Side-chain changes in an antibody Fv against a plant cyclin-dependent kinases regulatory subunit

The target is the cyclin-dependent kinases regulatory subunit of flowering plants (Mesangiospermae). The modelled site spans several strands and their neighbouring loops, and mixes aromatic, aliphatic and charged side chains.

Target sequence: MGQIQYSEKYFDDTYEYRHVVLPPDVAKLLPKNRLLSENEWRAIGVQQSRGWVHYAIHRPEPHIMLFRRPLNYQQQQENQAQQAMLAK

Starting antibody Fv: VH: QVQLQQSGPRLVRPSQTLSLTCAISGDSRSRRRYIWSWIRQSPSRGLEWLGRTQVGSSRRDDYAVSVKSRITVNPDTSRNQFTLQLNSVTPEDTALYYCARLRFIPDSPYHYFAYWGQGTLVTVSS VL: QSALTQPASVSGSPGQSITISCTGTSSDVGSIDGISWYQQHPDKAPKVLLYELTKRASGVSSRFSGSKSGNTASLTISGLQAEDQADYHCSSDTLGSKWVFGGGTKLTVL

Predicted complex (target, then binder):
């Protein structure tokens, strides 16, 4: 059984990105030509922190899942938690 | 246009530290968050990727196994530069050194070196 | 030595087509579909020609094309011109983290 491989992060001005390479036995579980929700890609075994969105399909190699989330996502979550505490 | 201008000494003695600087200029919109690399070239080894850095909320560095114990790549975002330090050099480190920046294409997992410095020939000898 | 193997040299005459191969020799190479090709003229930095195996970088002539067969990527230059005389390097990355280059191929235009 092969392992799911996780790329290092890379960035543009808006998002941070990561791609995930599925071994053949996991790749067989992918729906055809459809982006997966967080619950769905966690269910096939992809493990990563919150906020990642399966945003695109790499057609030549659909077993490579392309993920992105807002730049500085973790800081944004901390800021939102602080604002919720202050509003109490 | 993004341009990479290199500077640093061209002669370094064995056992010393090789230190090179790459200055970034042009109409780059997001210099802080891209992946910057050093690549060297010699007749015996060809092009050899040495290491990279990326700057952001989560800095991640990675280095080629062959130099991992001796190399550091440091960003200096305040001066829009990044540096290479290679410790304990030997004559085998004699090479033409390039800085380079990766470009990625959305919807692709593959990246390539789109922007290169002019090259700095560094000789390591007594 | 390199995980990507290229012939040391190739040659051709103006107007001909030539092909430069790049063969992966280990699982550490990454996918052949991710191969990039760089052109390097004497005393100049490398310049990207192709990325993702077949895609041409901006401003690159359609005379340059990429293909694969098994574990081998190929760069084909059609309508060979004198200015095509240069060194050609293939490259692959591993999970966006590490990069390897082929040994390089010197193209001589006769």
């Amino acid at each position: 059984m092969g392992q799911i491989q996780y790329s290092e992060k890379y960035f543009d001005d808006t998002y941070e990105y990561r791609h995930v390479v599925l071994p053949p036995d996991v790749a067989k579980l992918l729906p055809k030509n459809r982006l997966l929700s967080e619950n769905e890609w966690r269910a096939i075994g992809v493990q990563q922190s919150r906020g990642w969105v399966h945003y695109a399909i790499h057609r030549p190699e659909p077993h490579i899942m392309l993920f992105r989330r807002p730049l500085n996502y973790q800081q944004q979550q901390e800021n939102q938690a602080q604002q919720a505490m202050l509003a109490k | 246009q993004v341009q990479l201008q290199q500077s640093g000494p061209r002669l370094v003695r064995p056992s010393q530290t090789l230190s090179l600087t790459c200055a970034i200029s042009g109409d780059s919109r997001s210099r802080r968050r891209y992946i910057w690399s050093w690549i060297r070239q010699s007749p015996s080894r060809g092009l050899e990727w040495l290491g990279r850095t990326q700057v952001g909320s989560s800095r991640r560095d990675d280095y080629a196994v062959s130099v991992k114990s001796r190399i550091t790549v440091n960003p200096d975002t305040s001066r829009n530069q990044f540096t290479l330090q290679l410790n304990s050099v030997t004559p085998e480190d004699t090479a033409l050194y390039y800085c380079a920046r990766l470009r990625f294409i959305p919807d692709s997992p593959y990246h390539y070196f789109a922007y290169w410095g002019q090259g700095t020939l560094v000789t390591v000898s007594s | 030595q390199s995980a990507l193997t290229q012939p040391a040299s190739v040659s051709g005459s103006p107007g001909q087509s030539i092909t430069i191969s790049c063969t992966g020799t280990s699982s550490d190479v990454g996918s052949i579909d991710g191969i990039s090709w760089y052109q390097q003229h004497p005393d100049k930095a490398p310049k990207v020609l192709l990325y993702e195996l077949t895609k041409r970088a901006s401003g690159v002539s359609s005379r340059f094309s990429g293909s694969k067969s098994g574990n081998t990527a190929s760069l084909t230059i059609s309508g060979l011109q004198a200015e095509d005389q240069a060194d050609y390097h293939c490259s692959s990355d591993t999970l966006g983290s590490k990069w390897v280059f082929g040994g390089g191929t010197k193209l001589t235009v006769l």

On the target, the site takes in Y17, H19, I64 and L66 in the strands, and K9, Y10, F11, D12, D13, Y55, A56, H58, P60 and E61 in the loops. Antibody residues carry HC for the heavy chain or LC for the light chain, and residues without a prefix belong to the target. Numbering runs sequentially along each chain and follows no antibody scheme.

Every effect described here rests on a predicted interface score, so structures and outcomes alike are computed rather than measured. Each step makes a change in the best design so far and is compared with that design.

1. HC Y34, in CDR-H1, only grazes the target's F11 and D13. What does HC Y34->R do? The variant scores about level with the starting design, and the change is not kept. The arginine finds no lasting partner, and a backbone hydrogen bond between HC D107 and H58 disappears. The tyrosine's faint contacts probably contribute little.

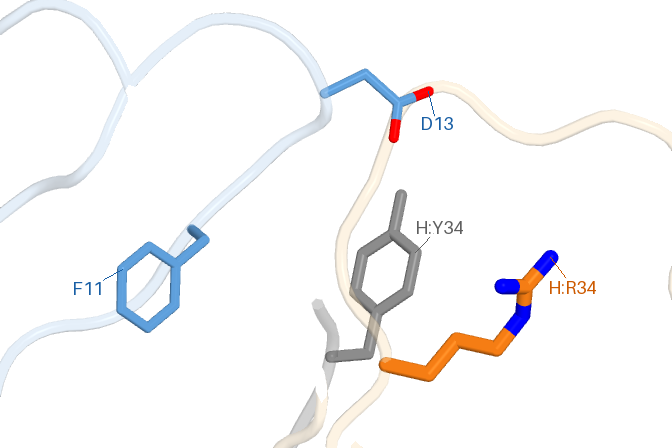
HC Y34->R beside target F11 and D13, with the old side chain in gray, the new one in orange and the target's residues in blue. Only one of the repeated predictions is pictured each time, with dashes for its possible hydrogen bonds; only those that persist from model to model count as bonds in the text.

2. What follows from HC R29->N, which replaces a CDR-H1 arginine that just reaches the target's D13? The score is essentially unchanged, so the starting design stays. The asparagine makes no stable contact, while HC Y110 comes to rest against H58. Arginine and aspartate can form a salt bridge, but this pair seems too loosely associated to matter.

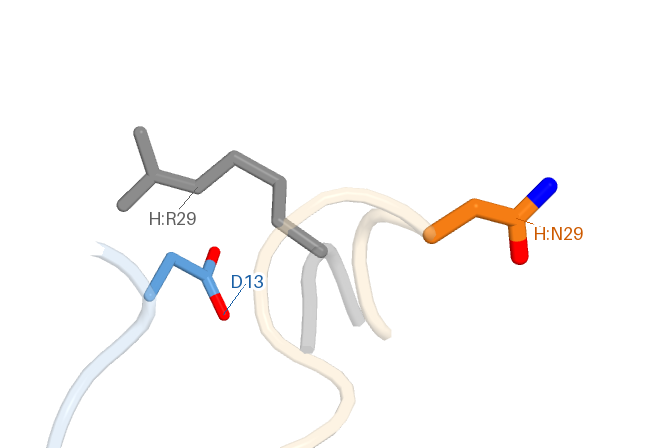
HC R29->N, shown with target D13.

3. In CDR-H3, HC Y110 lies against the target's E61 and forms a hydrogen bond with it. How does HC Y110->F fare? It scores far below the starting design and is dropped. The antibody can no longer be placed on the target with confidence, so there are no new contacts to read. Phenylalanine keeps the ring and lacks only the hydroxyl, which suggests that the hydrogen bond to E61 anchors the loop.

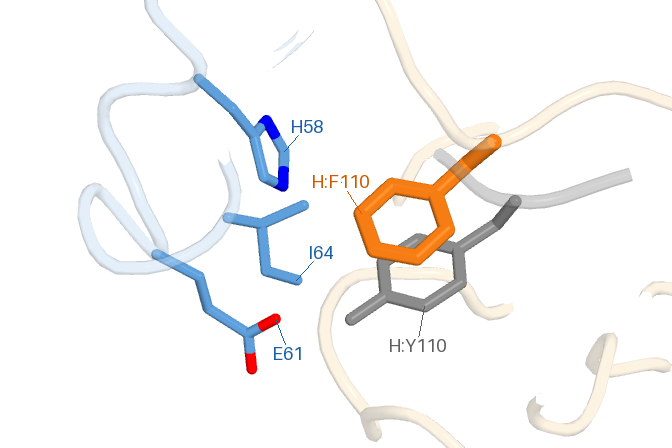
HC Y110->F among target H58, E61 and I64.

4. The next CDR-H3 residue, HC H111, rests against the target's Y10. What is the effect of HC H111->I? The score falls far below that of the starting design, and histidine is retained. No reliable arrangement of the complex emerges. A flat, polar imidazole may fit against the tyrosine ring in a way that a branched aliphatic side chain cannot.

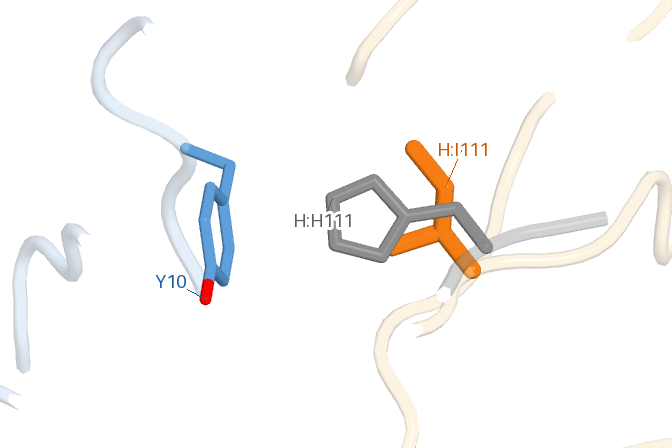
HC H111->I next to target Y10.

5. How does the design respond to HC S57->Q, at a CDR-H2 serine that brushes the target's N72? It scores about the same, and the change is left behind. The longer glutamine brushes L71 instead. This position appears to lie on the rim of the interface, where either polar side chain is tolerated.

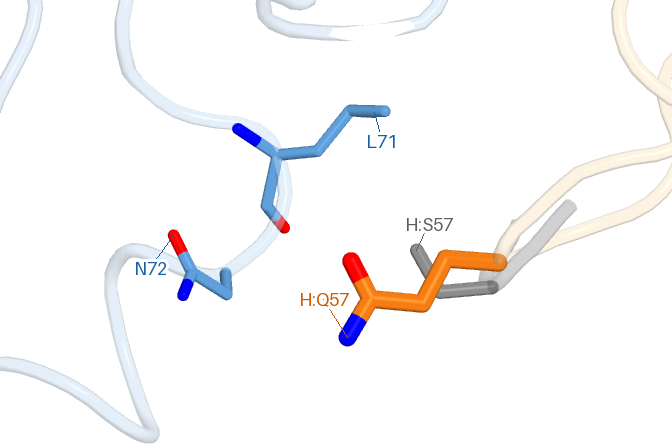
HC S57->Q near target L71 and N72.

6. HC S108, in CDR-H3, makes light contact with the target's Y10, H58 and L66. What happens with HC S108->L? This variant scores far below the starting design and is set aside. Its placement on the target is too uncertain to interpret. Although leucine might seem suited to these neighbours, the likely problem is space: a bulky side chain here could push the loop off the surface.

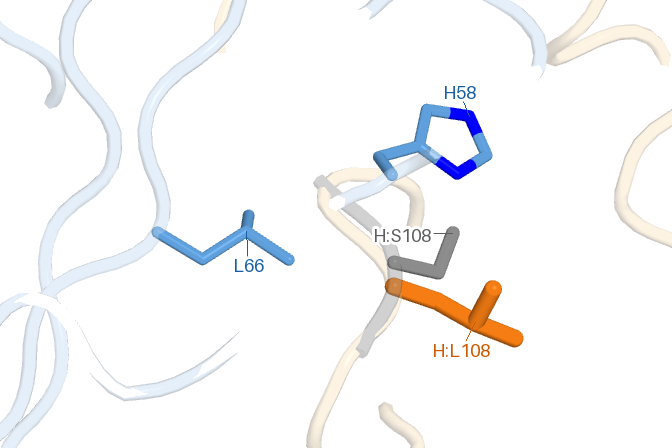
HC S108->L with target H58 and L66.

7. LC D33, in CDR-L1, sits against the target's E61, with their negative charges close together. Where does LC D33->Y leave the score? Far above that of the starting design, so this variant becomes the best design so far. The tyrosine lies against both P60 and E61. HC Y110 shifts its packing from E61 to H58, while the HC D107 backbone hydrogen bond to H58 and the LC L95 contact with Q5 are lost. The gain plausibly combines relief of charge repulsion with a broad ring surface against the proline.

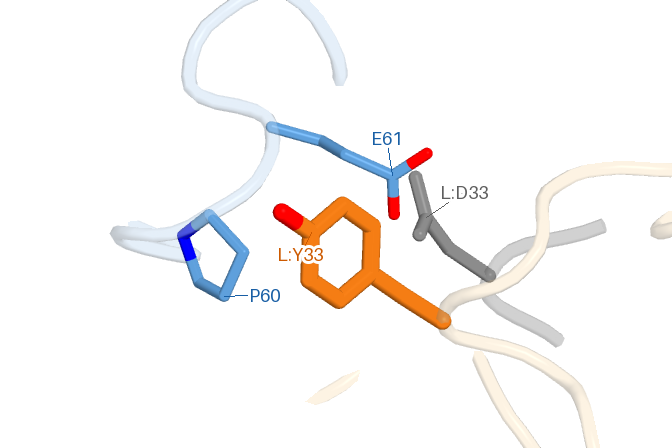
LC D33->Y beside target P60 and E61.

8. What comes of HC R31->K, at a CDR-H1 position with no persistent target contact? The variant scores on a par with the best design so far and is not carried forward. Lysine likewise finds no partner. Exchanging one positive side chain for another away from the contact surface probably leaves the interface as it is.

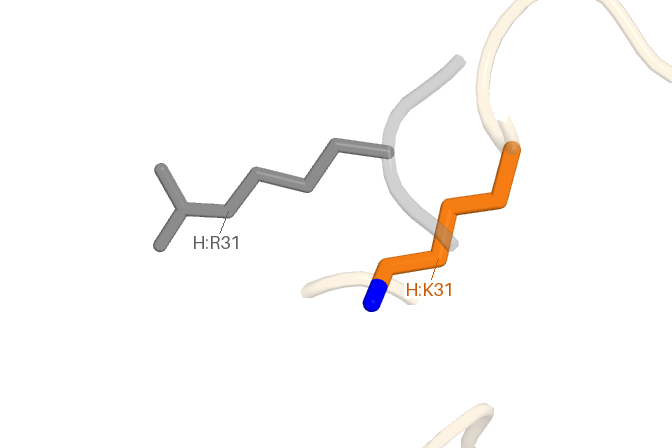
HC R31->K, with no target residue near enough to be drawn.

9. LC Y33 now covers the target's P60 and E61. How does LC Y33->M compare? It scores below the best design so far, and tyrosine stays. Methionine reaches the same residues, and LC L95 regains its contact with Q5. A flexible chain presumably covers this patch less effectively than a rigid, flat ring.

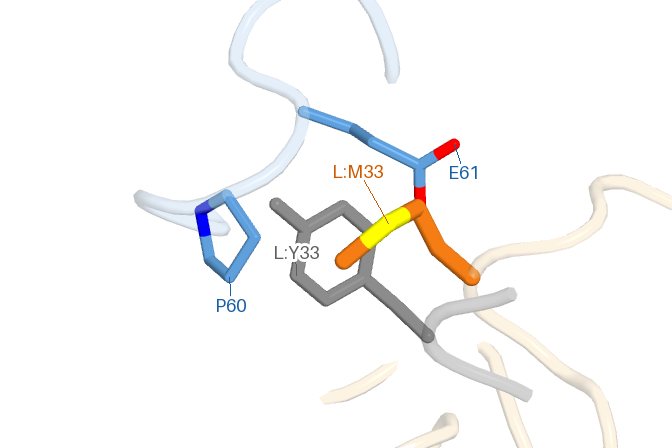
LC Y33->M, shown with target P60 and E61.

10. HC R29 is still the CDR-H1 arginine that skims the target's D13. What does HC R29->K bring? The score hardly moves, and the change is not adopted. Lysine keeps the charge but holds no steady contact. Together with the asparagine in step 2, this suggests that the interface depends little on this side chain.

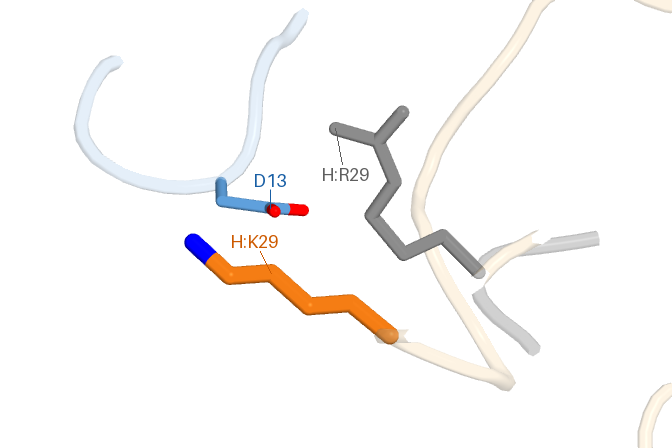
HC R29->K near target D13.

11. What happens when LC Y33->L replaces the ring lying on the target's P60 and E61? The result scores below the best design so far, which keeps its tyrosine. Leucine still meets P60 and E61, and LC L95 touches Q5 again, but HC R33 loses its contact with L71. As with methionine, hydrophobic contact alone does not seem to match what tyrosine offers, whether through its ring or its hydroxyl.

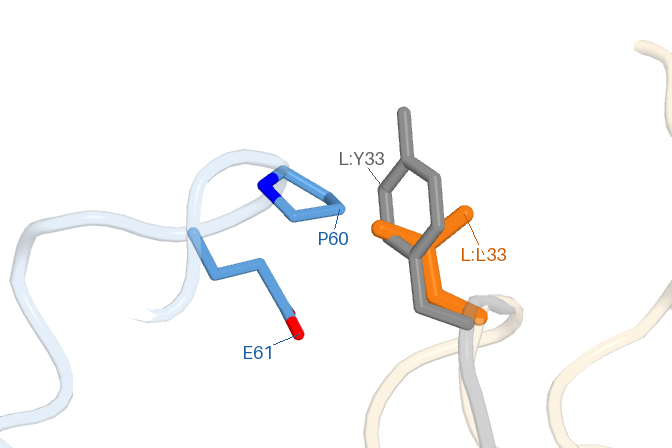
LC Y33->L next to target P60 and E61.

12. LC Y33->G removes the side chain that contacts the target's P60 and E61 altogether. How does that variant do? It scores below the best design so far and is discarded. Glycine scarcely reaches E61. Elsewhere, LC L95 picks up Q5 and S7, and HC D62 comes near the similarly charged E8. Lost packing on P60 is a likely cost, perhaps compounded by a more flexible loop.

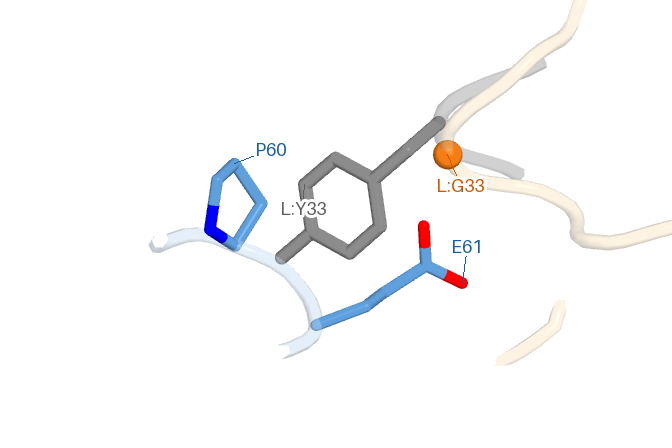
LC Y33->G with target P60 and E61.

13. HC P109, in CDR-H3, nestles among the target's H19, H58, I64 and L66. What is the result of HC P109->Q? The design scores far below the best so far, so proline remains. Glutamine keeps H19 and L66 and forms a hydrogen bond to Y55, but gives up H58 and I64. Contacts shift along the loop: HC P106 gains packing on Y17 and a backbone hydrogen bond to Y55, while HC F104 leaves D12, HC D107 leaves A56 and HC Y110 leaves H58. The new hydrogen bonds apparently cannot make up for a compact ring that both fills the patch and restrains the backbone.

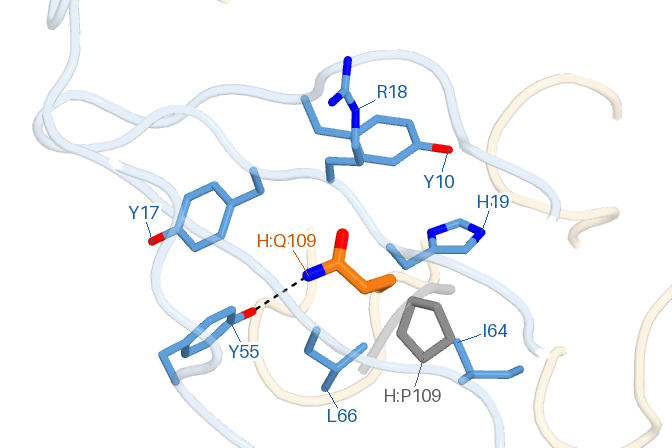
HC P109->Q amid target residues including H19, Y55, I64 and L66.

14. In CDR-L1, LC S31 forms a hydrogen bond with the target's E61. How does LC S31->D affect the design? It scores below the best design so far, and serine is kept. Aspartate makes only glancing contact with E61, although HC D107 recovers its backbone hydrogen bond to H58 and HC Y110 again lies against E61. The probable cause is that a hydrogen bond donor has given way to a negative charge facing another negative charge.

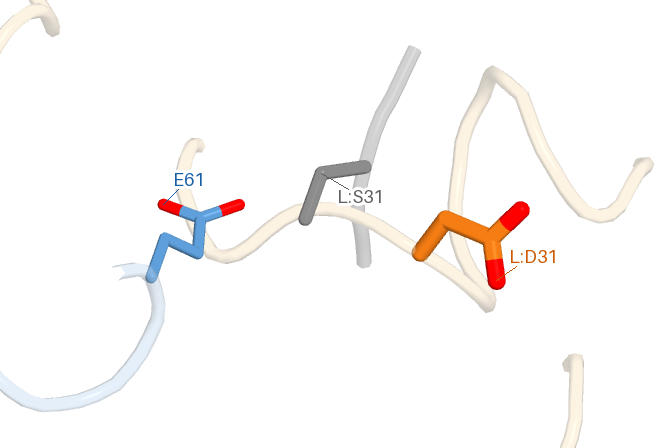
LC S31->D beside target E61.

15. HC R103, in CDR-H3, has no consistent contact with the target. What does HC R103->G do to the score? The variant scores above the best design so far and takes its place. Glycine makes no stable contact either, but HC Q54 gains a hydrogen bond to the backbone of K9, HC F104 trades D12 for F11, and LC E52 settles against H58. The effect seems indirect: removing a large, charged side chain may let the surrounding residues seat better.

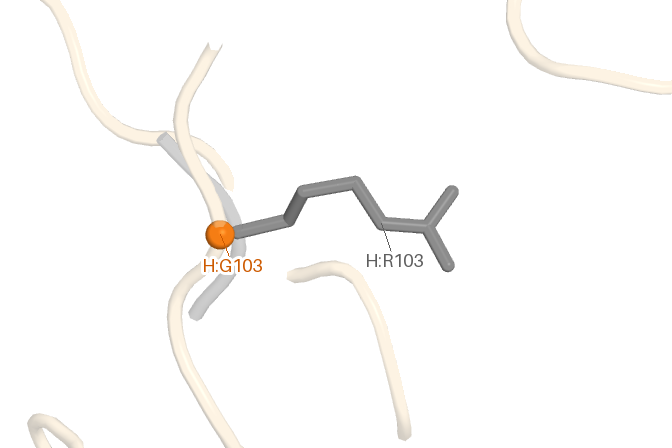
HC R103->G, with no target residue close enough to appear.

16. HC R33, in CDR-H1, leans on the target's F11 in the best design so far. How does HC R33->T turn out? It scores far below that design, and arginine stays. Threonine forms a hydrogen bond to the backbone of F11, but the arginine's packing is gone, and HC F104 slips from F11 back to D12. A long side chain probably helps cover the F11 ring, which a short one cannot do even with an added hydrogen bond.

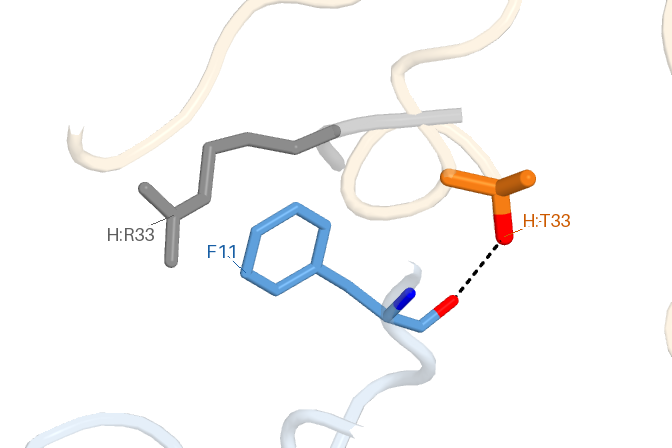
HC R33->T near target F11, with the old binder laid onto the new pose.

17. What is the effect of HC D107->G, at a CDR-H3 aspartate that now only skirts the target's Y55, A56, H58 and L66? This variant scores above the best design so far, and the change is kept. The glycine makes a backbone hydrogen bond to Y55, and LC L95 gains contact with H19. Glycine may let the backbone approach more closely, while also removing a charge that has no clear partner.

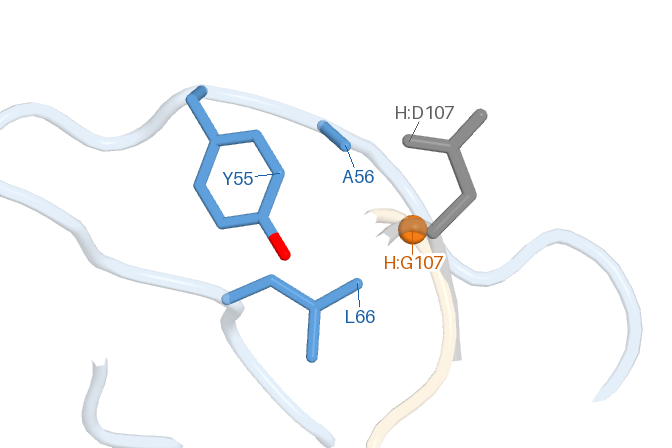
HC D107->G among target Y55, A56 and L66.

The best design overall carries LC D33->Y + HC R103->G + HC D107->G. It scores far above the starting design, and its interface is predicted with confidence.

Final sequence: VH: QVQLQQSGPRLVRPSQTLSLTCAISGDSRSRRRYIWSWIRQSPSRGLEWLGRTQVGSSRRDDYAVSVKSRITVNPDTSRNQFTLQLNSVTPEDTALYYCARLGFIPGSPYHYFAYWGQGTLVTVSS VL: QSALTQPASVSGSPGQSITISCTGTSSDVGSIYGISWYQQHPDKAPKVLLYELTKRASGVSSRFSGSKSGNTASLTISGLQAEDQADYHCSSDTLGSKWVFGGGTKLTVL

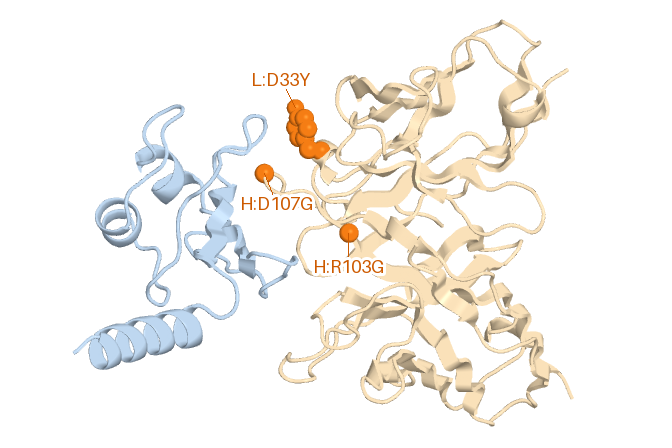
The whole final complex, with the target in pale blue, the binder in pale orange and the side chains that differ from the start as orange spheres.

What does this target want from a binder? The predictions favor an interface built around CDR-H3, with a compact proline at HC 109 against H19, H58, I64 and L66, a tyrosine at HC 110 to donate a hydrogen bond to E61, and a histidine at HC 111 against Y10. Around these they favor small residues: glycine at HC 103 and HC 107, and serine over leucine at HC 108. HC F104 covers Y10, F11 and Y17, HC P106 meets Y17, HC Q54 bonds to the backbone of K9 and LC L95 rests on H19, although no step tests these positions.

On either side of that loop, the predictions favor a long side chain such as arginine at HC 33 over F11, a hydrogen bond donor such as serine at LC 31 for E61, and tyrosine at LC 33 over P60 and E61, where methionine, leucine and glycine all score below it. The changes tried at HC 29, HC 31, HC 34 and HC 57 make little difference. For stronger predicted binding, the things to avoid are acidic side chains beside E61, added bulk at HC 108, loss of the HC Y110 hydroxyl, and trading close packing at HC 33 or HC 109 for a hydrogen bond.